Scientist: The target is a type II toxin-antitoxin system RelE/ParE family toxin from Nocardia: MKYAFEFRPAARRSLRAMPQADAIGLLNALTTLGDDPYAVNPAVKPLTGYAGLYRIRYGNYRAVYRVDDGRLVILVVHAGHRREIYRSL

The starting design is an antibody Fv: VH: EVQLVQSGAEVKKPGSSVKVSCKASGYNFTSYSISWVRQAPGQGLEWMGEILPLFDFIYYAQKFQGRVTITADESTSTAYMELSSLRSEDTAVYYCARSRLFSLIFQYWGQGTLVTVSS VL: NFMLTQPHSVSESPGKTVTISCTRSSGSIGSSYVQWYQQRPGSAPTTVIYRDSNRASGVPDRFSGSIDSSSNSASLTISGLKTEDEADYYCQSGDSSTRYVVFGGGTKLTVL

Structure prediction before any mutation:
């Protein structure tokens, strides 16, 4: 497996606070990044105004992440509802 | 390197419980799920349930709901599977297996733990 | 929930090609990824194919996986058979949204 996943404490708290079915859906979407986080993925977009940050969507939820190619790590920095996720960036 | 090392073989009487451990090393324990899969002698593989320790997300196969308890201890990087009300049909090799998050792809497997249920 | 059906056994000679089928009972085979595991006697399973057609690290390129939507099945194909390929092979799929995992019944491959 090429990339490992790490979660910042804020992302961990947000995923624990989500409805579990939505958190699992978002986590399943994240797993599709593991072999190649740069492969074409319609759920993924670069985060405007933040170099090196991407977001992936699942329903009304988003995860914001950074790819560390030196460590082969996808670092999830935030997660949350689409209406709230960008307020704390 | 990723390793999953399970506890040793057990012999149990019907009606008792067994708790099998799976010590993980070589990766960030909390960020990957651990599944439990068993195999009766001469039979196929049977999924029992999973845990993702990072969020305490736990799922059980319907067949085992009410008899199986899956837990994890982050401080020791160890997952556990406890099966209660043992019957002779529960004689099997019990495996732990790691998957990336909840991807259902079991890339790493423990060596297996034989549990024998007999009078 | 669904079942995955495999032939109980297959056999073929060294150097030949064998295909092991894995047929899904309900819902589309393409709605979830299919994995293939090899298990030798007394050993834990090891991954050979993941996500339908990707070989696991260290698996020879003579192993391949495929999906056939028309027969609602997955296949593991092993070309250039070697005696070391003699093992049990399991297909596996599931439903990642409801967290349900299904293994096929397993296929004993004999190389004669």
């Amino acid at each position: 497996m090429k990339y490992a996943f790490e979660f910042r404490p804020a992302a961990r708290r947000s995923l624990r606070a989500m409805p579990q079915a939505d958190a699992i859906g978002l986590l399943n979407a994240l797993t599709t990044l593991g072999d190649d986080p740069y492969a074409v993925n319609p759920a993924v977009k670069p985060l405007t105004g933040y170099a090196g940050l991407y977001r992936i969507r699942y329903g009304n939820y988003r995860a914001v992440y950074r790819v560390d190619d030196g460590r082969l790590v996808i670092l999830v920095v935030h997660a949350g509802h689409r209406r709230e996720i960008y307020r704390s960036l | 390197e990723v390793q999953l090392v399970q506890s040793g073989a057990e012999v149990k009487k019907p009606g008792s419980s067994v708790k099998v451990s799976c010590k993980a090393s070589g990766y960030n324990f909390t960020s990957y799920s651990i599944s439990w899969v068993r195999q009766a002698p001469g039979q196929g593989l049977e999924w029992m349930g999973e845990i993702l320790p990072l969020f305490d997300f736990i799922y059980y196969a319907q067949k085992f709901q009410g008899r199986v308890t899956i837990t994890a201890d982050e401080s020791t990087s160890t997952a556990y599977m406890e099966l209660s009300s043992l019957r002779s049909e529960d004689t099997a090799v019990y495996y732990c297996a790691r998957s990336r998050l909840f991807s259902l792809i079991f890339q790493y497997w423990g060596q297996g733990t034989l549990v024998t249920v007999s009078s | 929930n669904f079942m995955l059906t495999q032939p109980h056994s297959v056999s073929e000679s060294p150097g030949k090609t064998v295909t092991i089928s894995c047929t899904r009972s309900s819902g589309s085979i393409g709605s979830s990824y299919v994995q293939w595991y090899q298990q030798r006697p007394g050993s834990a399973p090891t991954t050979v194919i993941y996500r339908d057609s990707n070989r696991a690290s260290g698996v020879p390129d003579r192993f391949s996986g495929s999906i056939d939507s028309s027969s609602n099945s997955a296949s593991l194909t092993i070309s250039g058979l070697k005696t070391e390929d003699e093992a049990d092979y399991y297909c596996q799929s599931g439903d990642s949204s409801t967290r349900y995992v299904v293994f096929g019944g397993g296929t004993k491959l004999t190389v004669l």

How does it sit on the toxin?

Colleague: It has no reliable placement, so its contacts are unknown. All structures and binding changes here are computed predictions, not laboratory measurements. Residues are numbered sequentially along each chain, rather than by an antibody convention.

Scientist: What does heavy Leu101 to Met, in CDR-H3, do?

Colleague: It is predicted to leave binding about the same, so the starting design remains the current lead. The methionine rests against target Phe7, and is probably a fair substitute because it resembles leucine in size and hydrophobicity.

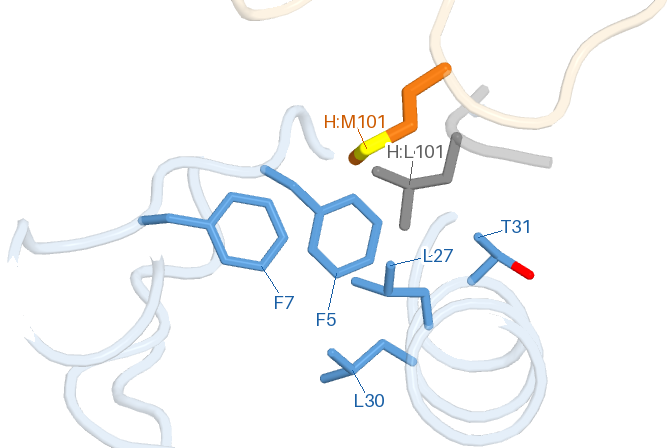
Heavy Leu101 to Met with target Phe5, Phe7 and Leu27, showing the old side chain in gray, the new in orange and target residues in blue. Dashes in these pictures mark polar contacts in a single prediction; the text goes by what most predictions agree on, which may be fewer bonds.

Scientist: And heavy Leu54 to Trp, in CDR-H2?

Colleague: That substitution is predicted to weaken binding. The antibody still has no settled position, so crowding by the bulky indole is only a guess.

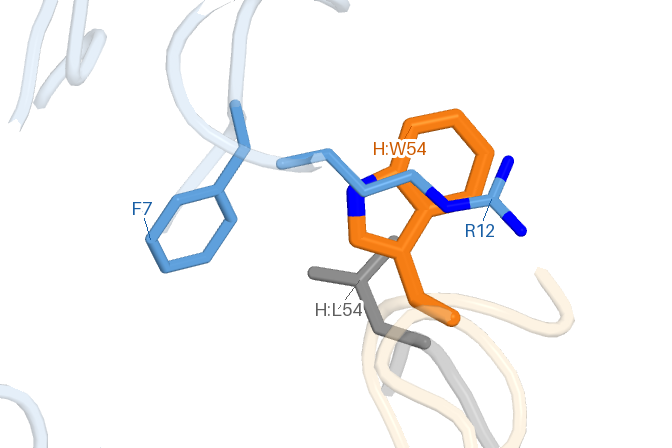
Heavy Leu54 to Trp, with target Phe7 and Arg12.

Scientist: What about heavy Leu101 to Ala?

Colleague: Binding is predicted to weaken, and the placement stays uncertain. Since methionine is tolerated, a methyl group may offer too little nonpolar surface.

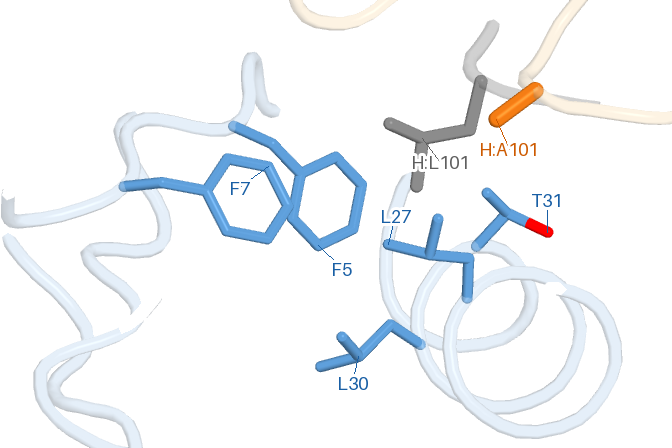
Heavy Leu101 to Ala, with target Phe5, Phe7 and Leu27.

Scientist: Heavy Phe55 to Tyr adds a hydroxyl in CDR-H2. How does it fare?

Colleague: The prediction is weaker binding. Burying a hydroxyl without a partner can be costly, but there are no dependable contacts to confirm that here.

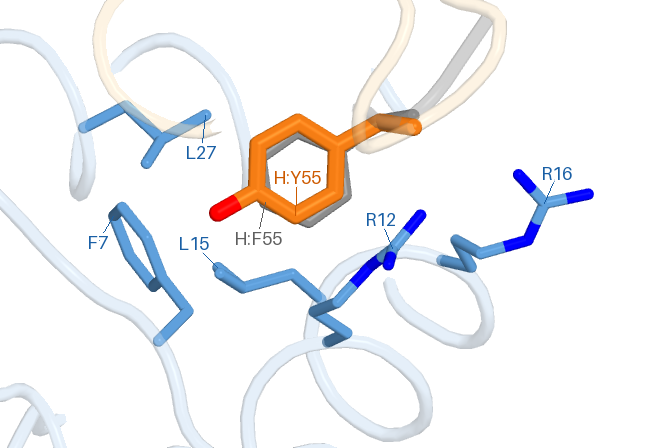
Heavy Phe55 to Tyr, with target Phe7, Leu15 and Arg16.

Scientist: And heavy Phe102 to His, in CDR-H3?

Colleague: This too is predicted to weaken binding, with the placement unresolved. The position may disfavor a more polar ring.

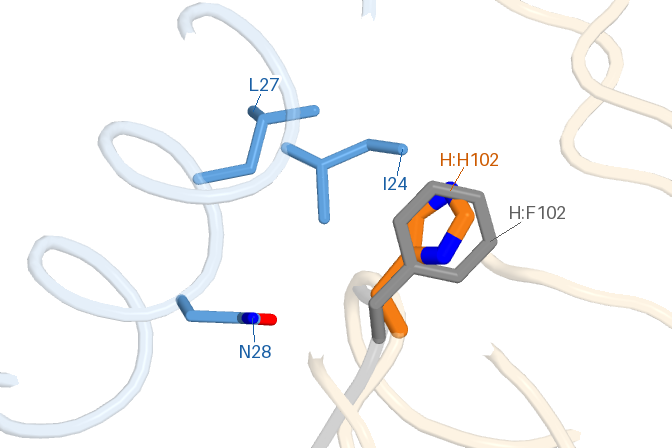
Heavy Phe102 to His, with target Ile24, Leu27 and Asn28.

Scientist: What about heavy Phe102 to Leu?

Colleague: It is predicted to strengthen binding, and this variant becomes the current lead. The antibody now has a defined position, with the leucine against Leu27 and Asn28 on a target helix. A branched, nonpolar side chain probably fits there better than either ring.

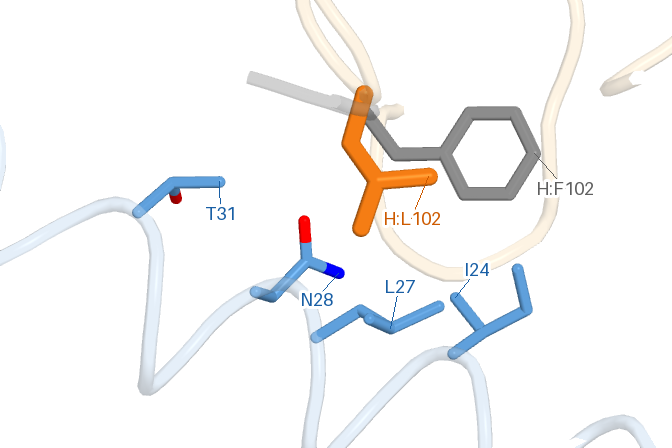
Heavy Phe102 to Leu, with target Leu27, Asn28 and Thr31.

Scientist: In that lead, heavy Leu101 lies against target Phe7. What does heavy Leu101 to Ile do?

Colleague: Predicted binding hardly moves, so leucine stays. Isoleucine only grazes target Phe7 and Thr31. Heavy Phe57 gains contact with target Leu27, while heavy Leu54 loses its backbone hydrogen bond to target Arg16, changes that may offset each other.

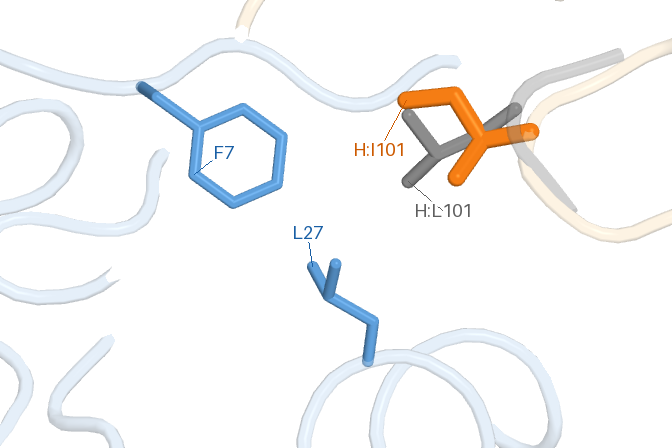
Heavy Leu101 to Ile, with target Phe7 and Leu27.

Scientist: Light Ser97, in CDR-L3, brushes target Ile24 and Asn28. What about light Ser97 to Glu?

Colleague: Binding is predicted to hold steady, and serine is retained. Glutamate skims the same residues, suggesting a peripheral position where its charge can remain in water.

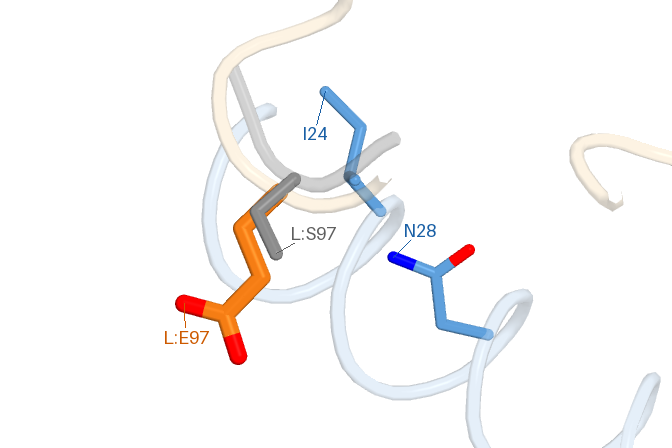
Light Ser97 to Glu, with target Ile24 and Asn28.

Scientist: Heavy Phe57, in CDR-H2, covers Gln20, Ala23 and Ile24 on a target helix. How does heavy Phe57 to Gln compare?

Colleague: It is predicted to weaken binding. Glutamine keeps only target Gln20, and heavy Phe55 loses contact with target Arg12. A polar amide is probably a poor cover for the helix's nonpolar patch.

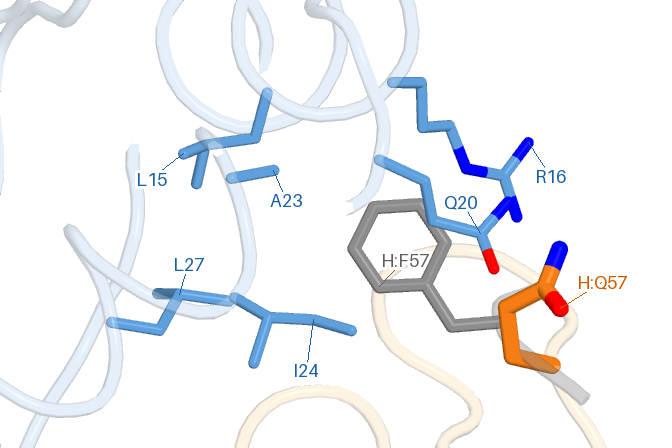
Heavy Phe57 to Gln, with target Gln20, Ala23 and Ile24.

Scientist: Light Arg99, in CDR-L3, just reaches target Ile24. What follows from light Arg99 to His?

Colleague: Weaker binding is predicted. Histidine makes no consistent target contact, heavy Leu101 gains target Leu27, and light Ser96 trades its backbone hydrogen bond to target Asn28 for a side-chain one. Arginine's reach or charge may matter, but these contacts do not clearly explain the result.

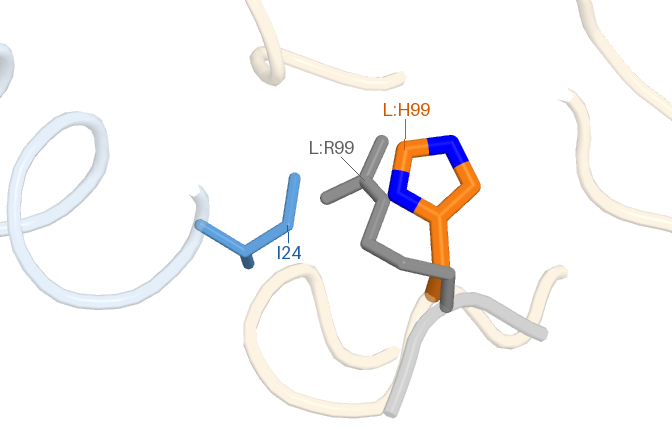
Light Arg99 to His, with target Ile24.

Scientist: Heavy Phe55 nestles among target Phe7, Arg12, Leu15, Arg16 and Leu27. What about heavy Phe55 to Glu?

Colleague: The substitution is predicted to weaken binding. Glutamate touches both arginines and forms a salt bridge with target Arg16, but gives up the hydrophobic residues. Among other shifts, heavy Leu54 loses its backbone hydrogen bond to target Arg16. Pairing charges apparently cannot replace burying the ring.

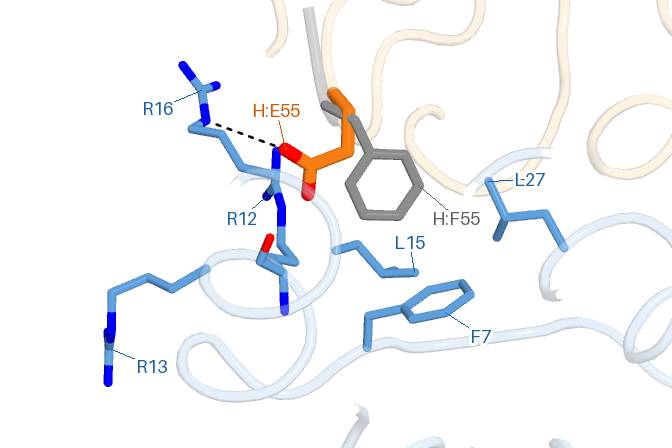
Heavy Phe55 to Glu, with target Phe7, Arg12 and Arg16.

Scientist: And heavy Phe57 to Val, replacing the ring over target Gln20, Ala23 and Ile24?

Colleague: That is predicted to weaken binding sharply, and the antibody loses its defined position. Valine is nonpolar but short, so together with the glutamine result, this suggests a need for both reach and hydrophobic surface.

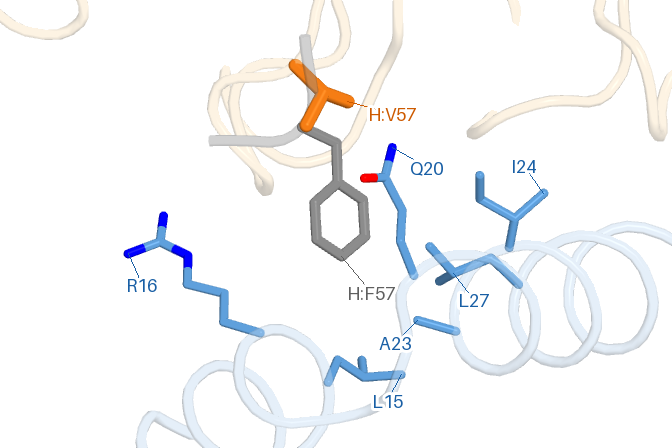
Heavy Phe57 to Val, with target Gln20, Ala23 and Ile24.

Scientist: What does heavy Leu101 to His do, where leucine meets target Phe7?

Colleague: Predicted binding weakens, and the placement becomes unreliable. With methionine and isoleucine tolerated and alanine disfavored, the position seems to prefer a medium-sized nonpolar side chain.

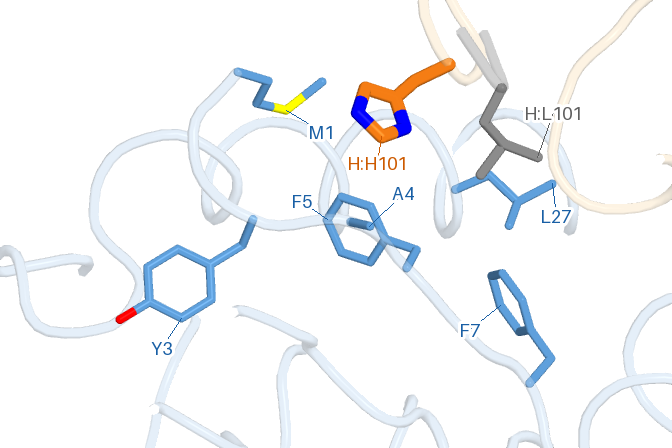
Heavy Leu101 to His, with target Phe5, Phe7 and Leu27.

Scientist: Heavy Leu52, in CDR-H2, has no persistent contact with the target. What about heavy Leu52 to Lys?

Colleague: Binding is predicted to weaken greatly, leaving no trustworthy placement. Direct contacts do not explain this. The leucine may support the loop's shape in a way that charged lysine cannot.

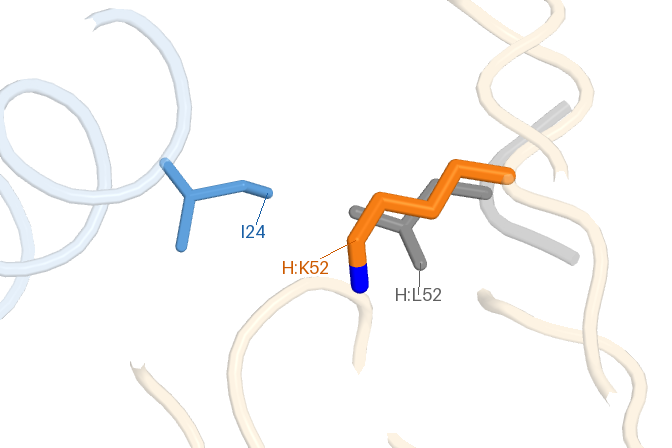
Heavy Leu52 to Lys, with target Ile24.

Scientist: Heavy Leu54 touches target Phe7 and Arg12, and its backbone hydrogen-bonds to target Arg12 and Arg16. What about heavy Leu54 to Val?

Colleague: It is predicted to strengthen binding greatly, and joins heavy Leu102 in the current lead. Valine keeps those contacts except the bond to target Arg16. Heavy Phe57 now leans on that arginine, and heavy Asn28 gains a hydrogen bond to target Glu6. A compact side chain may let the loops seat better, which also fits the tryptophan result.

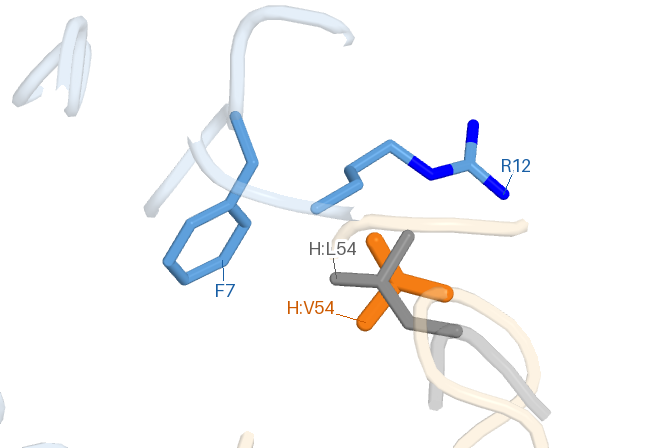
Heavy Leu54 to Val, with target Phe7 and Arg12.

Scientist: Heavy Phe55 still sits among target Phe7, Arg12, Leu15, Arg16 and Leu27. How does heavy Phe55 to Leu fare?

Colleague: Much weaker binding is predicted. Leucine loses target Phe7, though it keeps the others and adds a backbone hydrogen bond to target Arg16. Heavy Ser31, Arg100 and Leu101 settle against target Phe5, but the contacts gained with heavy Val54 disappear, and heavy Leu102 loses target Asn28. Given the tyrosine and glutamate results, this site seems to need an aromatic ring without a polar group.

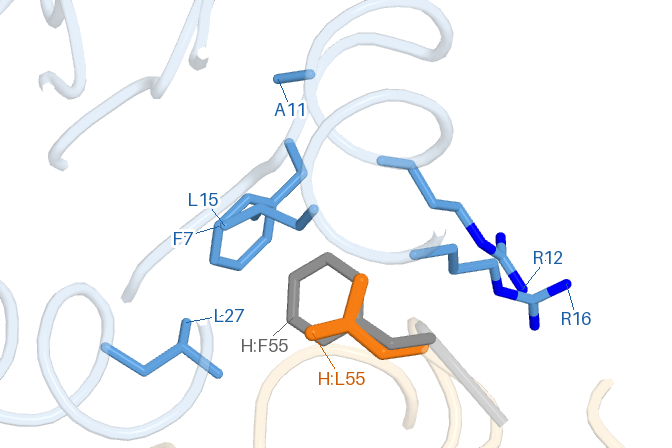
Heavy Phe55 to Leu, with target Phe7, Leu15 and Arg16.

Scientist: Heavy Asn28, in CDR-H1, hydrogen-bonds to Glu6 on a target strand. What does heavy Asn28 to Asp do?

Colleague: It is predicted to weaken binding severely. Aspartate holds no stable target contact, and heavy Val54 loses target Phe7. The likely cause is that a hydrogen-bond donor becomes a negative charge, which the glutamate repels.

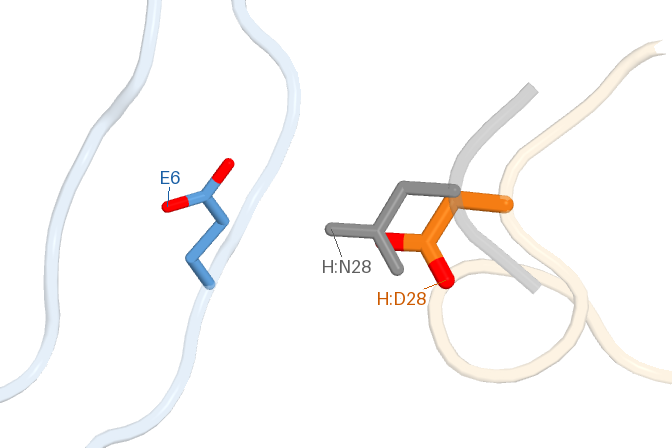
Heavy Asn28 to Asp, with target Glu6.

Scientist: Which design comes out best overall?

Colleague: The variant carrying heavy Phe102 to Leu and heavy Leu54 to Val, which has a confidently modelled interface and is predicted to bind far more strongly than the starting design: VH: EVQLVQSGAEVKKPGSSVKVSCKASGYNFTSYSISWVRQAPGQGLEWMGEILPVFDFIYYAQKFQGRVTITADESTSTAYMELSSLRSEDTAVYYCARSRLLSLIFQYWGQGTLVTVSS VL: NFMLTQPHSVSESPGKTVTISCTRSSGSIGSSYVQWYQQRPGSAPTTVIYRDSNRASGVPDRFSGSIDSSSNSASLTISGLKTEDEADYYCQSGDSSTRYVVFGGGTKLTVL

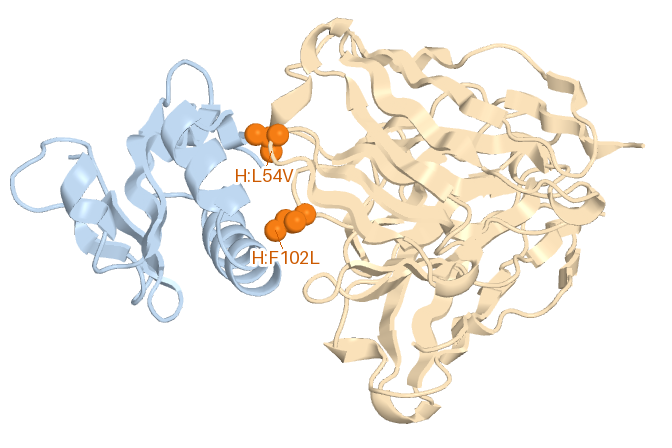
The final complex, with the target pale blue, the binder pale orange, and the side chains from heavy Leu54 to Val and heavy Phe102 to Leu as orange spheres.

Scientist: So what does this target want from a binder?

Colleague: The predictions favor a hydrophobic center supplied by the heavy chain. Phenylalanine suits heavy 55, against target Phe7, Leu15 and Leu27, and heavy 57, over target Ala23 and Ile24. Around them, the preferences are compact valine at heavy 54, a medium-sized nonpolar residue at heavy 101, and leucine at heavy 102.

At the rim, they favor a neutral hydrogen-bond donor at heavy 28, facing target Glu6. Modelled salt bridges also join heavy Glu74 to target Arg12 and light Arg51 to target Asp35, though no variant tests them.

They also favor keeping heavy Leu52 and light Arg99, despite their limited direct contact. They argue against polar or charged substitutions in the center, trading the rings at heavy 55 and 57 for smaller side chains, adding bulk at heavy 54, and placing an acid opposite target Glu6.